# Sequence variants of a minibinder against an Rrf2 family regulator

The target is an Rrf2 family transcriptional regulator from an Acidimicrobiia bacterium.

Target sequence: MRLELTSRTDLALRALRSLHDAGTRVKRADLAAELDTTPDFLARVVAPLVRQKWVTSERGPSGGYATDVSVASVSVFDLVAAIEGVPDESRCVLRSGPCDANERCALHDAWTRARNALTAELQTTRIID

Starting binder: QRRRRRSWRRLILSAKEIIKELAADMREALEKKGGKNGVSRSDEFKAMKEFDNVINFLERALQ

Backbone model:
Amino acid sequence: MRLELTSRTDLALRALRSLHDAGTRVKRADLAAELDTTPDFLARVVAPLVRQKWVTSERGPSGGYATDVSVASVSVFDLVAAIEGVPDESRCVLRSGPCDANERCALHDAWTRARNALTAELQTTRIID
Amino acid sequence: QRRRRRSWRRLILSAKEIIKELAADMREALEKKGGKNGVSRSDEFKAMKEFDNVINFLERALQ
């Protein structure tokens, strides 16, 4: 995983928080305006949230986006993984591909410890109260 | 909101401590190798960048 957190992850978080605070279904255009983005870009960002079943999407005049009750259990790590992808734990920090244990042990070990510790911390914090 | 800000602030502080430990471990590795055929400052920068990006995201989300 690249922890390059894009405007997509930031928007996804803001969308989830706004929908949760609203407590009701919000139309795509209204949510996009609130978040200062376009409806098309918002839809692209929300699509993985719908796939995770954290957001429901309904069509028609009373439609729009709403949070599912499951969003209460979503951690920071869960959100980042849904938007940015799951870490490749075999990836060498210094090379593209698996690490050679004989040549990079100290750096790989240090990096792996830090990544695992950060991941654990991100899993303990919920994005919603 | 006050409870969420405290939880996020603790997360940010914990993440910064993790980064400090990584930086110390990498500098120790650089010293052991002598710097010629081992881990370089450029390698340190690349490894640290991923964690800095997480800190930046968390700080934006706190606001």
């Amino acid at each position: 995983m690249r922890l390059e957190l894009t405007s997509r992850t930031d928007l996804a978080l803001r969308a989830l928080r706004s929908l949760h605070d609203a407590g009701t279904r919000v139309k795509r255009a209204d949510l996009a305006a609130e978040l200062d983005t376009t409806p098309d870009f918002l839809a692209r960002v929300v699509a993985p949230l719908v796939r995770q079943k954290w957001v429901t999407s309904e069509r028609g005049p009373s439609g729009g986006y709403a949070t599912d009750v499951s969003v209460a259990s979503v951690s920071v790590f869960d959100l980042v993984a849904a938007i940015e992808g799951v870490p490749d734990e075999s990836r060498c920090v210094l090379r593209s591909g698996p690490c050679d244990a004989n040549e990079r042990c100290a750096l790989h070990d240090a990096w792996t410890r830090a990544r695992n510790a950060l991941t654990a911390e991100l899993q303990t914090t919920r994005i919603i109260d | 909101q006050r409870r969420r800000r405290r939880s996020w602030r603790r997360l940010i502080l914990s993440a910064k401590e993790i980064i400090k430990e990584l930086a110390a471990d990498m500098r120790e590795a650089l010293e052991k190798k002598g710097g010629k055929n081992g881990v370089s400052r450029s390698d340190e920068f690349k490894a640290m960048k991923e964690f800095d990006n997480v800190i930046n995201f968390l700080e934006r989300a706190l606001q």

All structures, and the effect of every sequence change, are inferred from computational predictions rather than measured.

## Trp8Leu/Met26Phe

Both changes lie in the binder's first helix, where Trp8 rests against target Val76 and Thr125, and Met26 against target Leu107. For binding, Trp8Leu/Met26Phe is predicted to be strongly detrimental. No reliable complex emerges, so the starting binder remains the parent, the best design so far. Leucine may cover too little of the tryptophan's site, or a rigid phenyl ring may not fit where flexible methionine does.

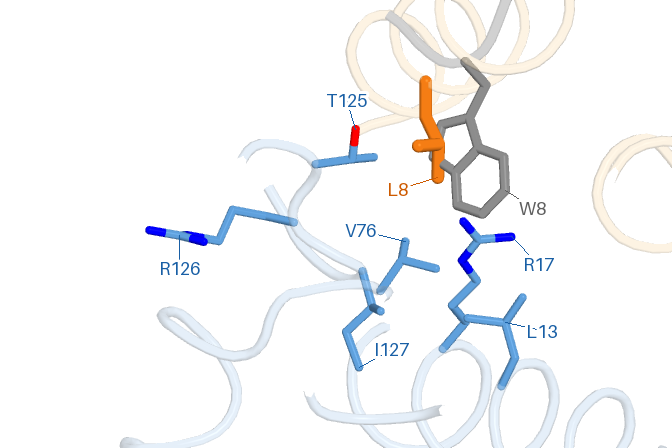
Trp8Leu is shown near target Leu13, Arg17, Val76 and Thr125, with the old side chain gray, the new one orange and target residues blue. Each close-up shows one of several predicted models, with close polar atoms joined by dashes; the text goes by what most predictions agree on, which may be fewer bonds.

## Leu22Lys/Phe57Glu

Binder Leu22, in the first helix, contacts target Ala110, Trp111 and Ala114, while Phe57, in the second, contacts target Leu5, Thr9, Asp10 and Leu13. The variant is predicted to perform far worse than the parent. Its binding mode is uncertain. Both changes put charge into largely nonpolar contacts, and Glu57 could also repel target Asp10, so either might be responsible.

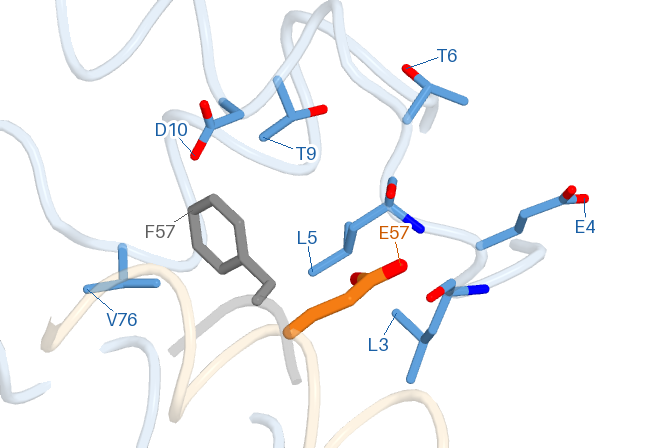
Phe57Glu is laid onto the parent's pose near target Leu5, Thr9 and Asp10.

## Ser7Tyr/Val54Arg

Ser7 in the binder's first helix only grazes target Thr125, whereas Val54 in the second sits against target Leu3 and Leu118. The binder carrying Ser7Tyr/Val54Arg falls far short of the parent in predicted binding. It cannot be placed reliably on the target. Burying arginine among leucines is a plausible cause, although the added bulk at position 7 may contribute.

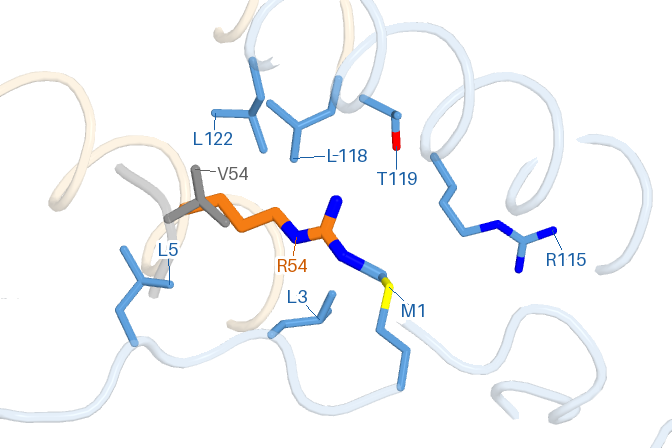
Val54Arg is shown with target Leu3, Leu5, Leu118 and Leu122.

## Arg60Asn

Arg60, near the end of the binder's second helix, makes marginal contact with target Asp10. In terms of predicted binding, Arg60Asn leaves the binder on par with the parent, and it is not retained. Asn60 has no persistent target contact, and small shifts elsewhere include binder Trp8 reaching target Leu13. The arginine apparently contributes little in this parent.

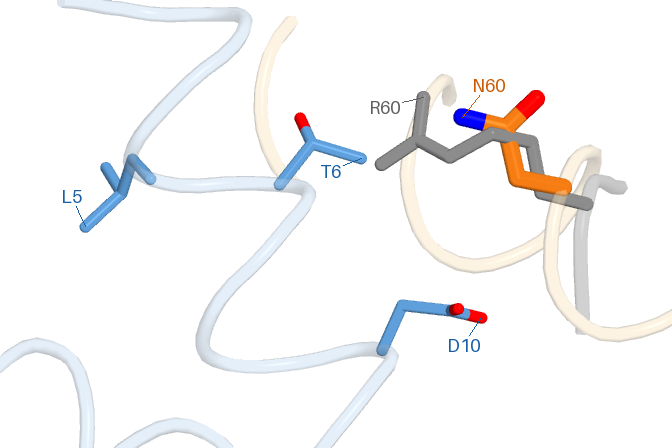
Arg60Asn is shown with target Leu5, Thr6 and Asp10.

## Ala61Val

Binder Ala61, at the end of the second helix, hydrogen-bonds through its backbone to target Arg17. Ala61Val is predicted to be detrimental to binding. Val61 contacts target Leu13, but the hydrogen bond disappears. Despite some gains elsewhere, binder Trp8 also loses target Thr125, and binder Leu58 loses target Leu122. The branched side chain may hold the helix end away from its original seat.

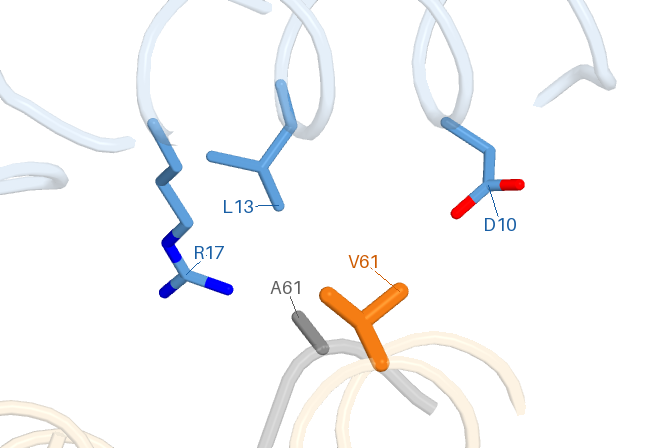
Ala61Val is shown with target Asp10, Leu13 and Arg17.

## Ala15Met/Ala47Tyr

Binder Ala15, in the first helix, lightly touches target Leu118, and Ala47, in the second, lightly touches target Val93 and Trp111. Against the target, this variant is expected to perform far worse than the parent. Met15 reaches target Leu118 and Leu122, and Tyr47 reaches target Val93, Leu94, Leu107 and Trp111. However, binder Ile18 and Val54 lose target Leu118, and binder Phe51 loses target Arg115. Together, the larger side chains appear to displace established packing.

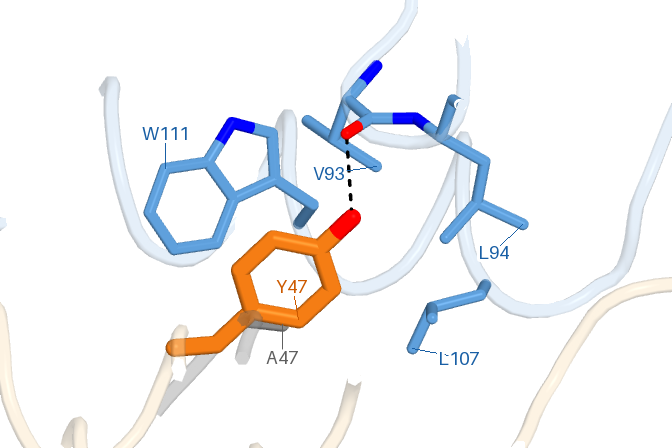
Ala47Tyr is shown with target Val93, Leu94, Leu107 and Trp111.

## Ala15Leu

Here binder Ala15, at the edge of target Leu118, changes alone. The resulting binder underperforms the parent in predicted binding. Leu15 contacts target Leu118 and Glu121, but binder Ile18 again loses target Leu118 and Phe51 again loses target Arg115. Bulk at position 15 is thus enough to disturb these contacts, probably by competing for occupied space.

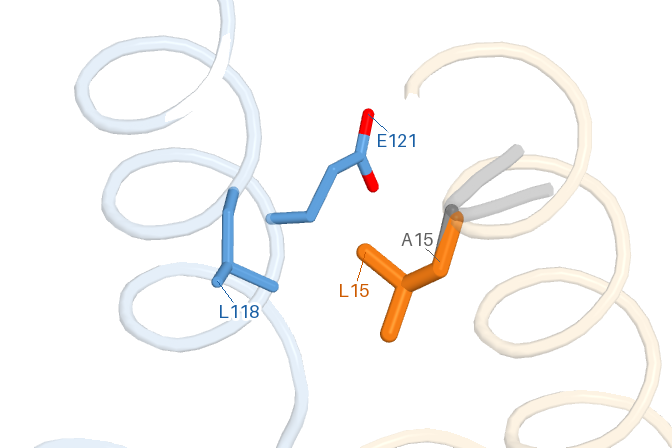
Ala15Leu is shown with target Leu118 and Glu121.

## Val39Glu/Ala61Gly

Val39, in the loop between the binder's helices, contacts target Leu107, and the backbone of Ala61 bonds to target Arg17. Val39Glu/Ala61Gly makes the binder superior to the parent in predicted binding, and the variant becomes the new parent. Glu39 has no persistent target contact, but binder Leu30 now meets target Leu107. Gly61 keeps the hydrogen bond, and neighboring Arg60 engages target Asp10. Glycine may let the helix end settle closer, while glutamate suits an exposed loop, but neither change can be credited separately.

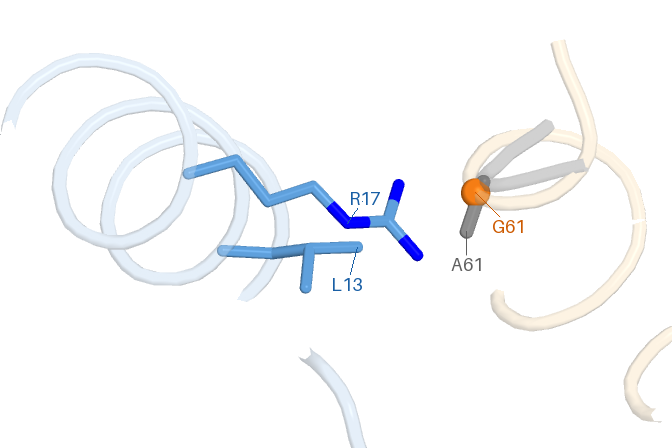
Ala61Gly is shown with target Leu13 and Arg17.

## Arg60Phe

In the new parent, binder Arg60 lies against target Asp10 and forms a salt bridge with it. Arg60Phe is predicted to be strongly detrimental. No dependable binding mode is found. Phenylalanine removes the charge pair and would put a bulky nonpolar ring beside a carboxylate, which may explain why it fares worse than the small, polar asparagine did in the earlier parent.

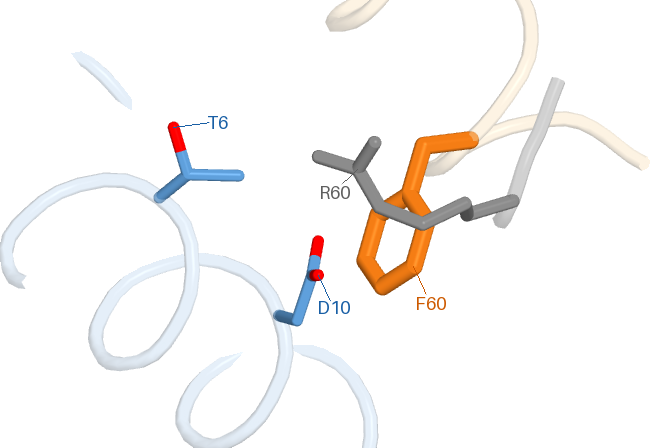
Arg60Phe is laid onto the parent's pose near target Thr6 and Asp10.

## Ala47Ile

Binder Ala47 now has a backbone-mediated hydrogen bond with target Trp111 but offers only a methyl group for packing. The Ala47Ile variant is predicted to perform better than the parent and replaces it. Ile47 nestles against target Leu94 and Trp111, although binder Leu22 gives up its contact with that tryptophan. Isoleucine probably fills spare nonpolar space without the wider displacement seen with Ala15Met/Ala47Tyr.

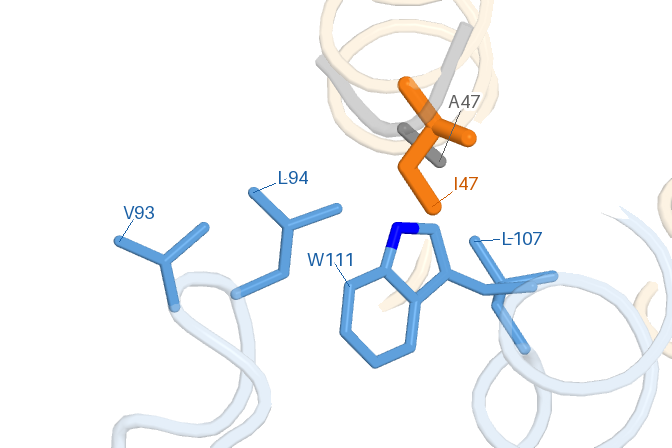
Ala47Ile is shown with target Val93, Leu94, Leu107 and Trp111.

## Leu58Pro

Leu58, in the binder's second helix, contacts target Leu122. The binder carrying Leu58Pro trails the parent by a wide margin in predicted binding. Its position on the target is unresolved. Proline removes the leucine's nonpolar reach and cannot donate a helical hydrogen bond, so it likely distorts the segment carrying binder Phe57, Arg60 and Gly61.

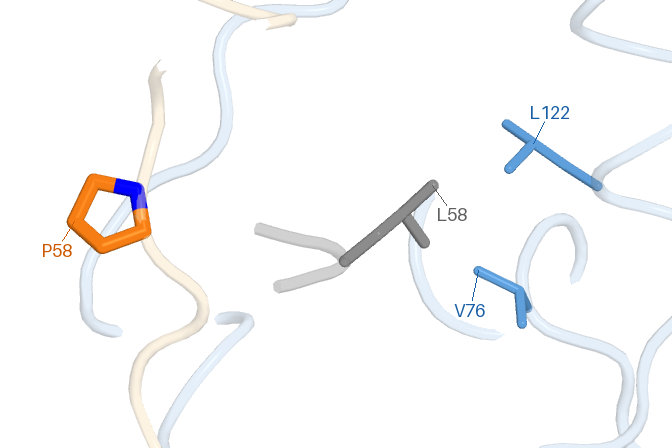
Leu58Pro is laid onto the parent's pose near target Val76 and Leu122.

## Glu39Pro/Phe51Tyr

Binder loop residue Glu39 has no lasting target contact, whereas Phe51 in the second helix lies against target Trp111, Ala114, Arg115 and Leu118. These changes are expected to make the binder inferior to the parent. Tyr51 retains only target Leu118. Pro39 reaches target Leu107, while binder Leu30 loses that residue and binder Ala29 loses target Ala106. The hydroxyl may fit poorly in the phenylalanine's site, or proline may reshape the loop unfavorably.

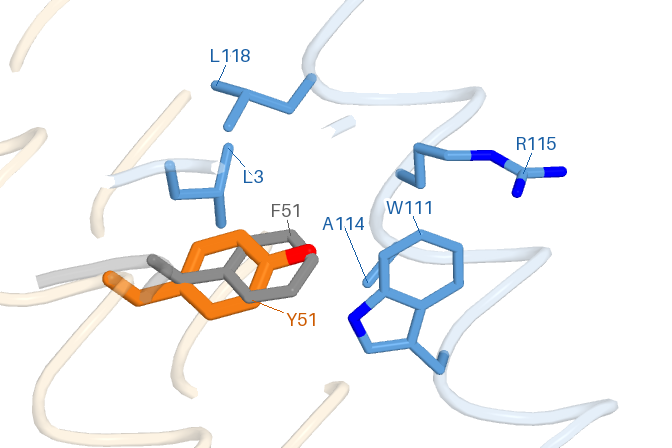
Phe51Tyr is shown with target Leu3, Trp111, Ala114, Arg115 and Leu118.

## Asp25Glu/Ala29Ile

In the binder's first helix, Asp25 forms a salt bridge with target Arg113, and Ala29 touches target Ala106. For binding, Asp25Glu/Ala29Ile is predicted to be neutral, and the parent is kept. Glu25 preserves the salt bridge and adds target Ala110, while Ile29 contacts target Ala106 and Leu107. This edge seems to tolerate larger residues of similar character, though the added contacts bring no clear gain.

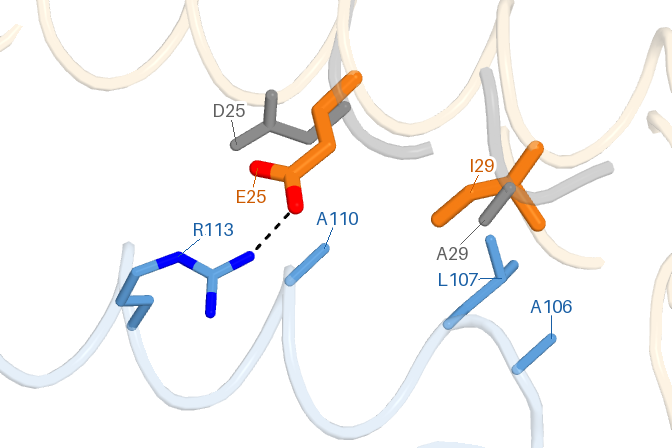
Asp25Glu and Ala29Ile are shown with target Ala106, Leu107, Ala110 and Arg113.

## Ala15Gly

This change removes the methyl group of binder Ala15, which just brushes target Leu118. The variant is predicted to perform on par with the parent and is not carried forward. Gly15 remains in marginal contact with that leucine, and binder Trp8 loses target Leu13. Taken with the leucine and methionine variants, this suggests that position 15 mainly needs to stay small.

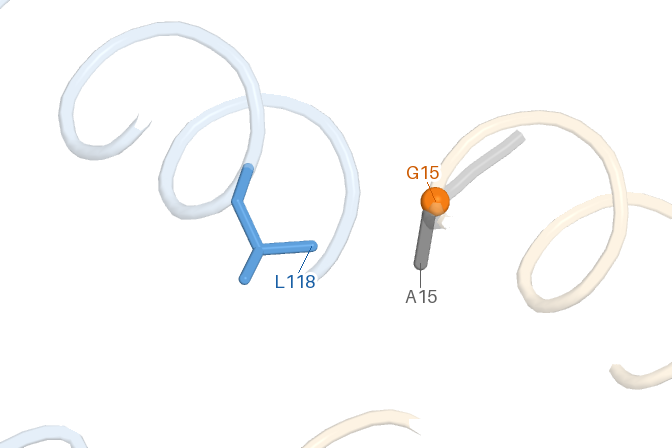
Ala15Gly is shown with target Leu118.

## Ser40Tyr

Ser40 lies in the binder's loop and makes no sustained contact with the target. The binder carrying Ser40Tyr greatly underperforms the parent in predicted binding. No reliable complex is obtained, and the parent's contacts do not explain why. Serine might help shape the turn into the second helix.

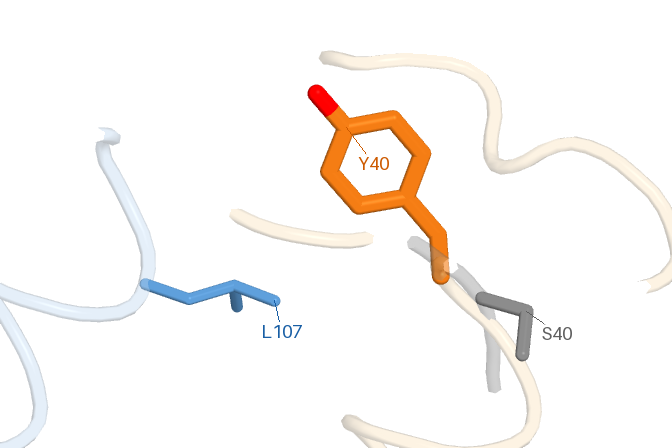
Ser40Tyr is shown with target Leu107.

## Arg60Glu

This change reverses the charge of binder Arg60, the salt-bridge partner of target Asp10. In terms of predicted binding, Arg60Glu makes the binder inferior to the parent. Glu60 sits close to the like-charged aspartate, while binder Arg4 loses target Asp129 and binder Ala29 loses target Ala106. Replacing attraction with repulsion is the likely cause.

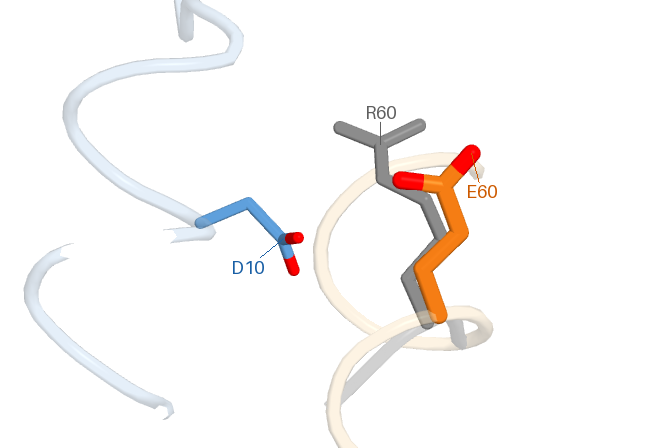
Arg60Glu is shown with target Asp10.

## Glu39Arg/Val54Tyr

Binder Glu39 has no regular partner on the target, while Val54 contacts target Leu3 and Leu118. Glu39Arg/Val54Tyr is predicted to be detrimental. Arg39 likewise finds no partner. Tyr54 extends to target Leu5 and Leu122 while keeping the valine's contacts, but binder Leu58 loses target Leu122. The ring may simply displace its neighbor, although an effect of the loop's charge reversal cannot be excluded.

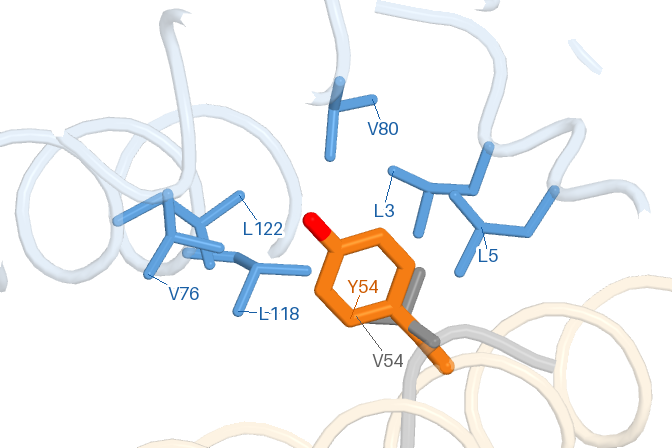
Val54Tyr is shown with target Leu3, Leu5, Leu118 and Leu122.

## The resulting binder

The best design overall carries Val39Glu/Ala47Ile/Ala61Gly. It is predicted to bind far better than the starting binder, with a confidently modelled interface.

Final binder: QRRRRRSWRRLILSAKEIIKELAADMREALEKKGGKNGESRSDEFKIMKEFDNVINFLERGLQ

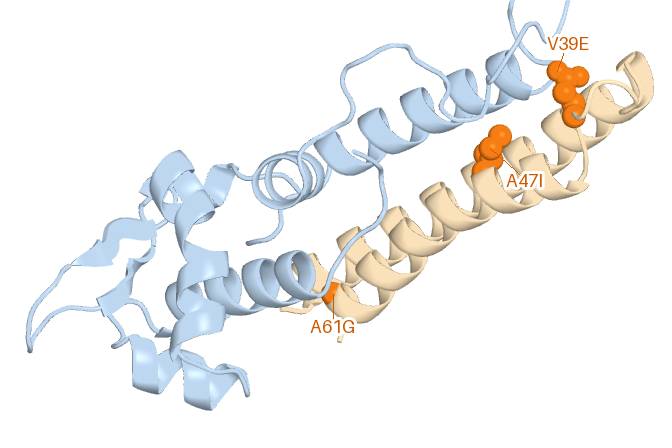
The whole final complex is shown with the target pale blue, the binder pale orange and the side chains that differ from the start as orange spheres.

## What the predictions favor

The predictions favor a largely nonpolar face spread across both binder helices. In the first, Trp8 covers target Leu13, Arg17 and Val76, while Leu11, Ile18, Leu22, Met26 and Leu30 follow the target helix from Leu122 back to Leu107. In the second, Phe51 and Phe57 supply broad aromatic contacts, and Val54 and Leu58 meet target Leu118 and Leu122. Several of these residues were changed only in pairs, or never, so their individual importance is uncertain. The clearest single gain is a medium-sized aliphatic residue, isoleucine, at binder position 47 against target Leu94 and Trp111.

Around this core, the favored binder has an acidic residue at 25 for target Arg113, serine at 14 for target Glu121 and arginine at 60 for target Asp10. Position 15 is best kept small, as is position 61, whose backbone bonds to target Arg17. The loop carries Glu39, introduced together with Gly61, and keeps Ser40.

The predictions argue against charge in the nonpolar core, proline at 58, tyrosine at 40, and an acidic or aromatic residue at 60. They also disfavor enlarging side chains where the new contacts displace existing ones.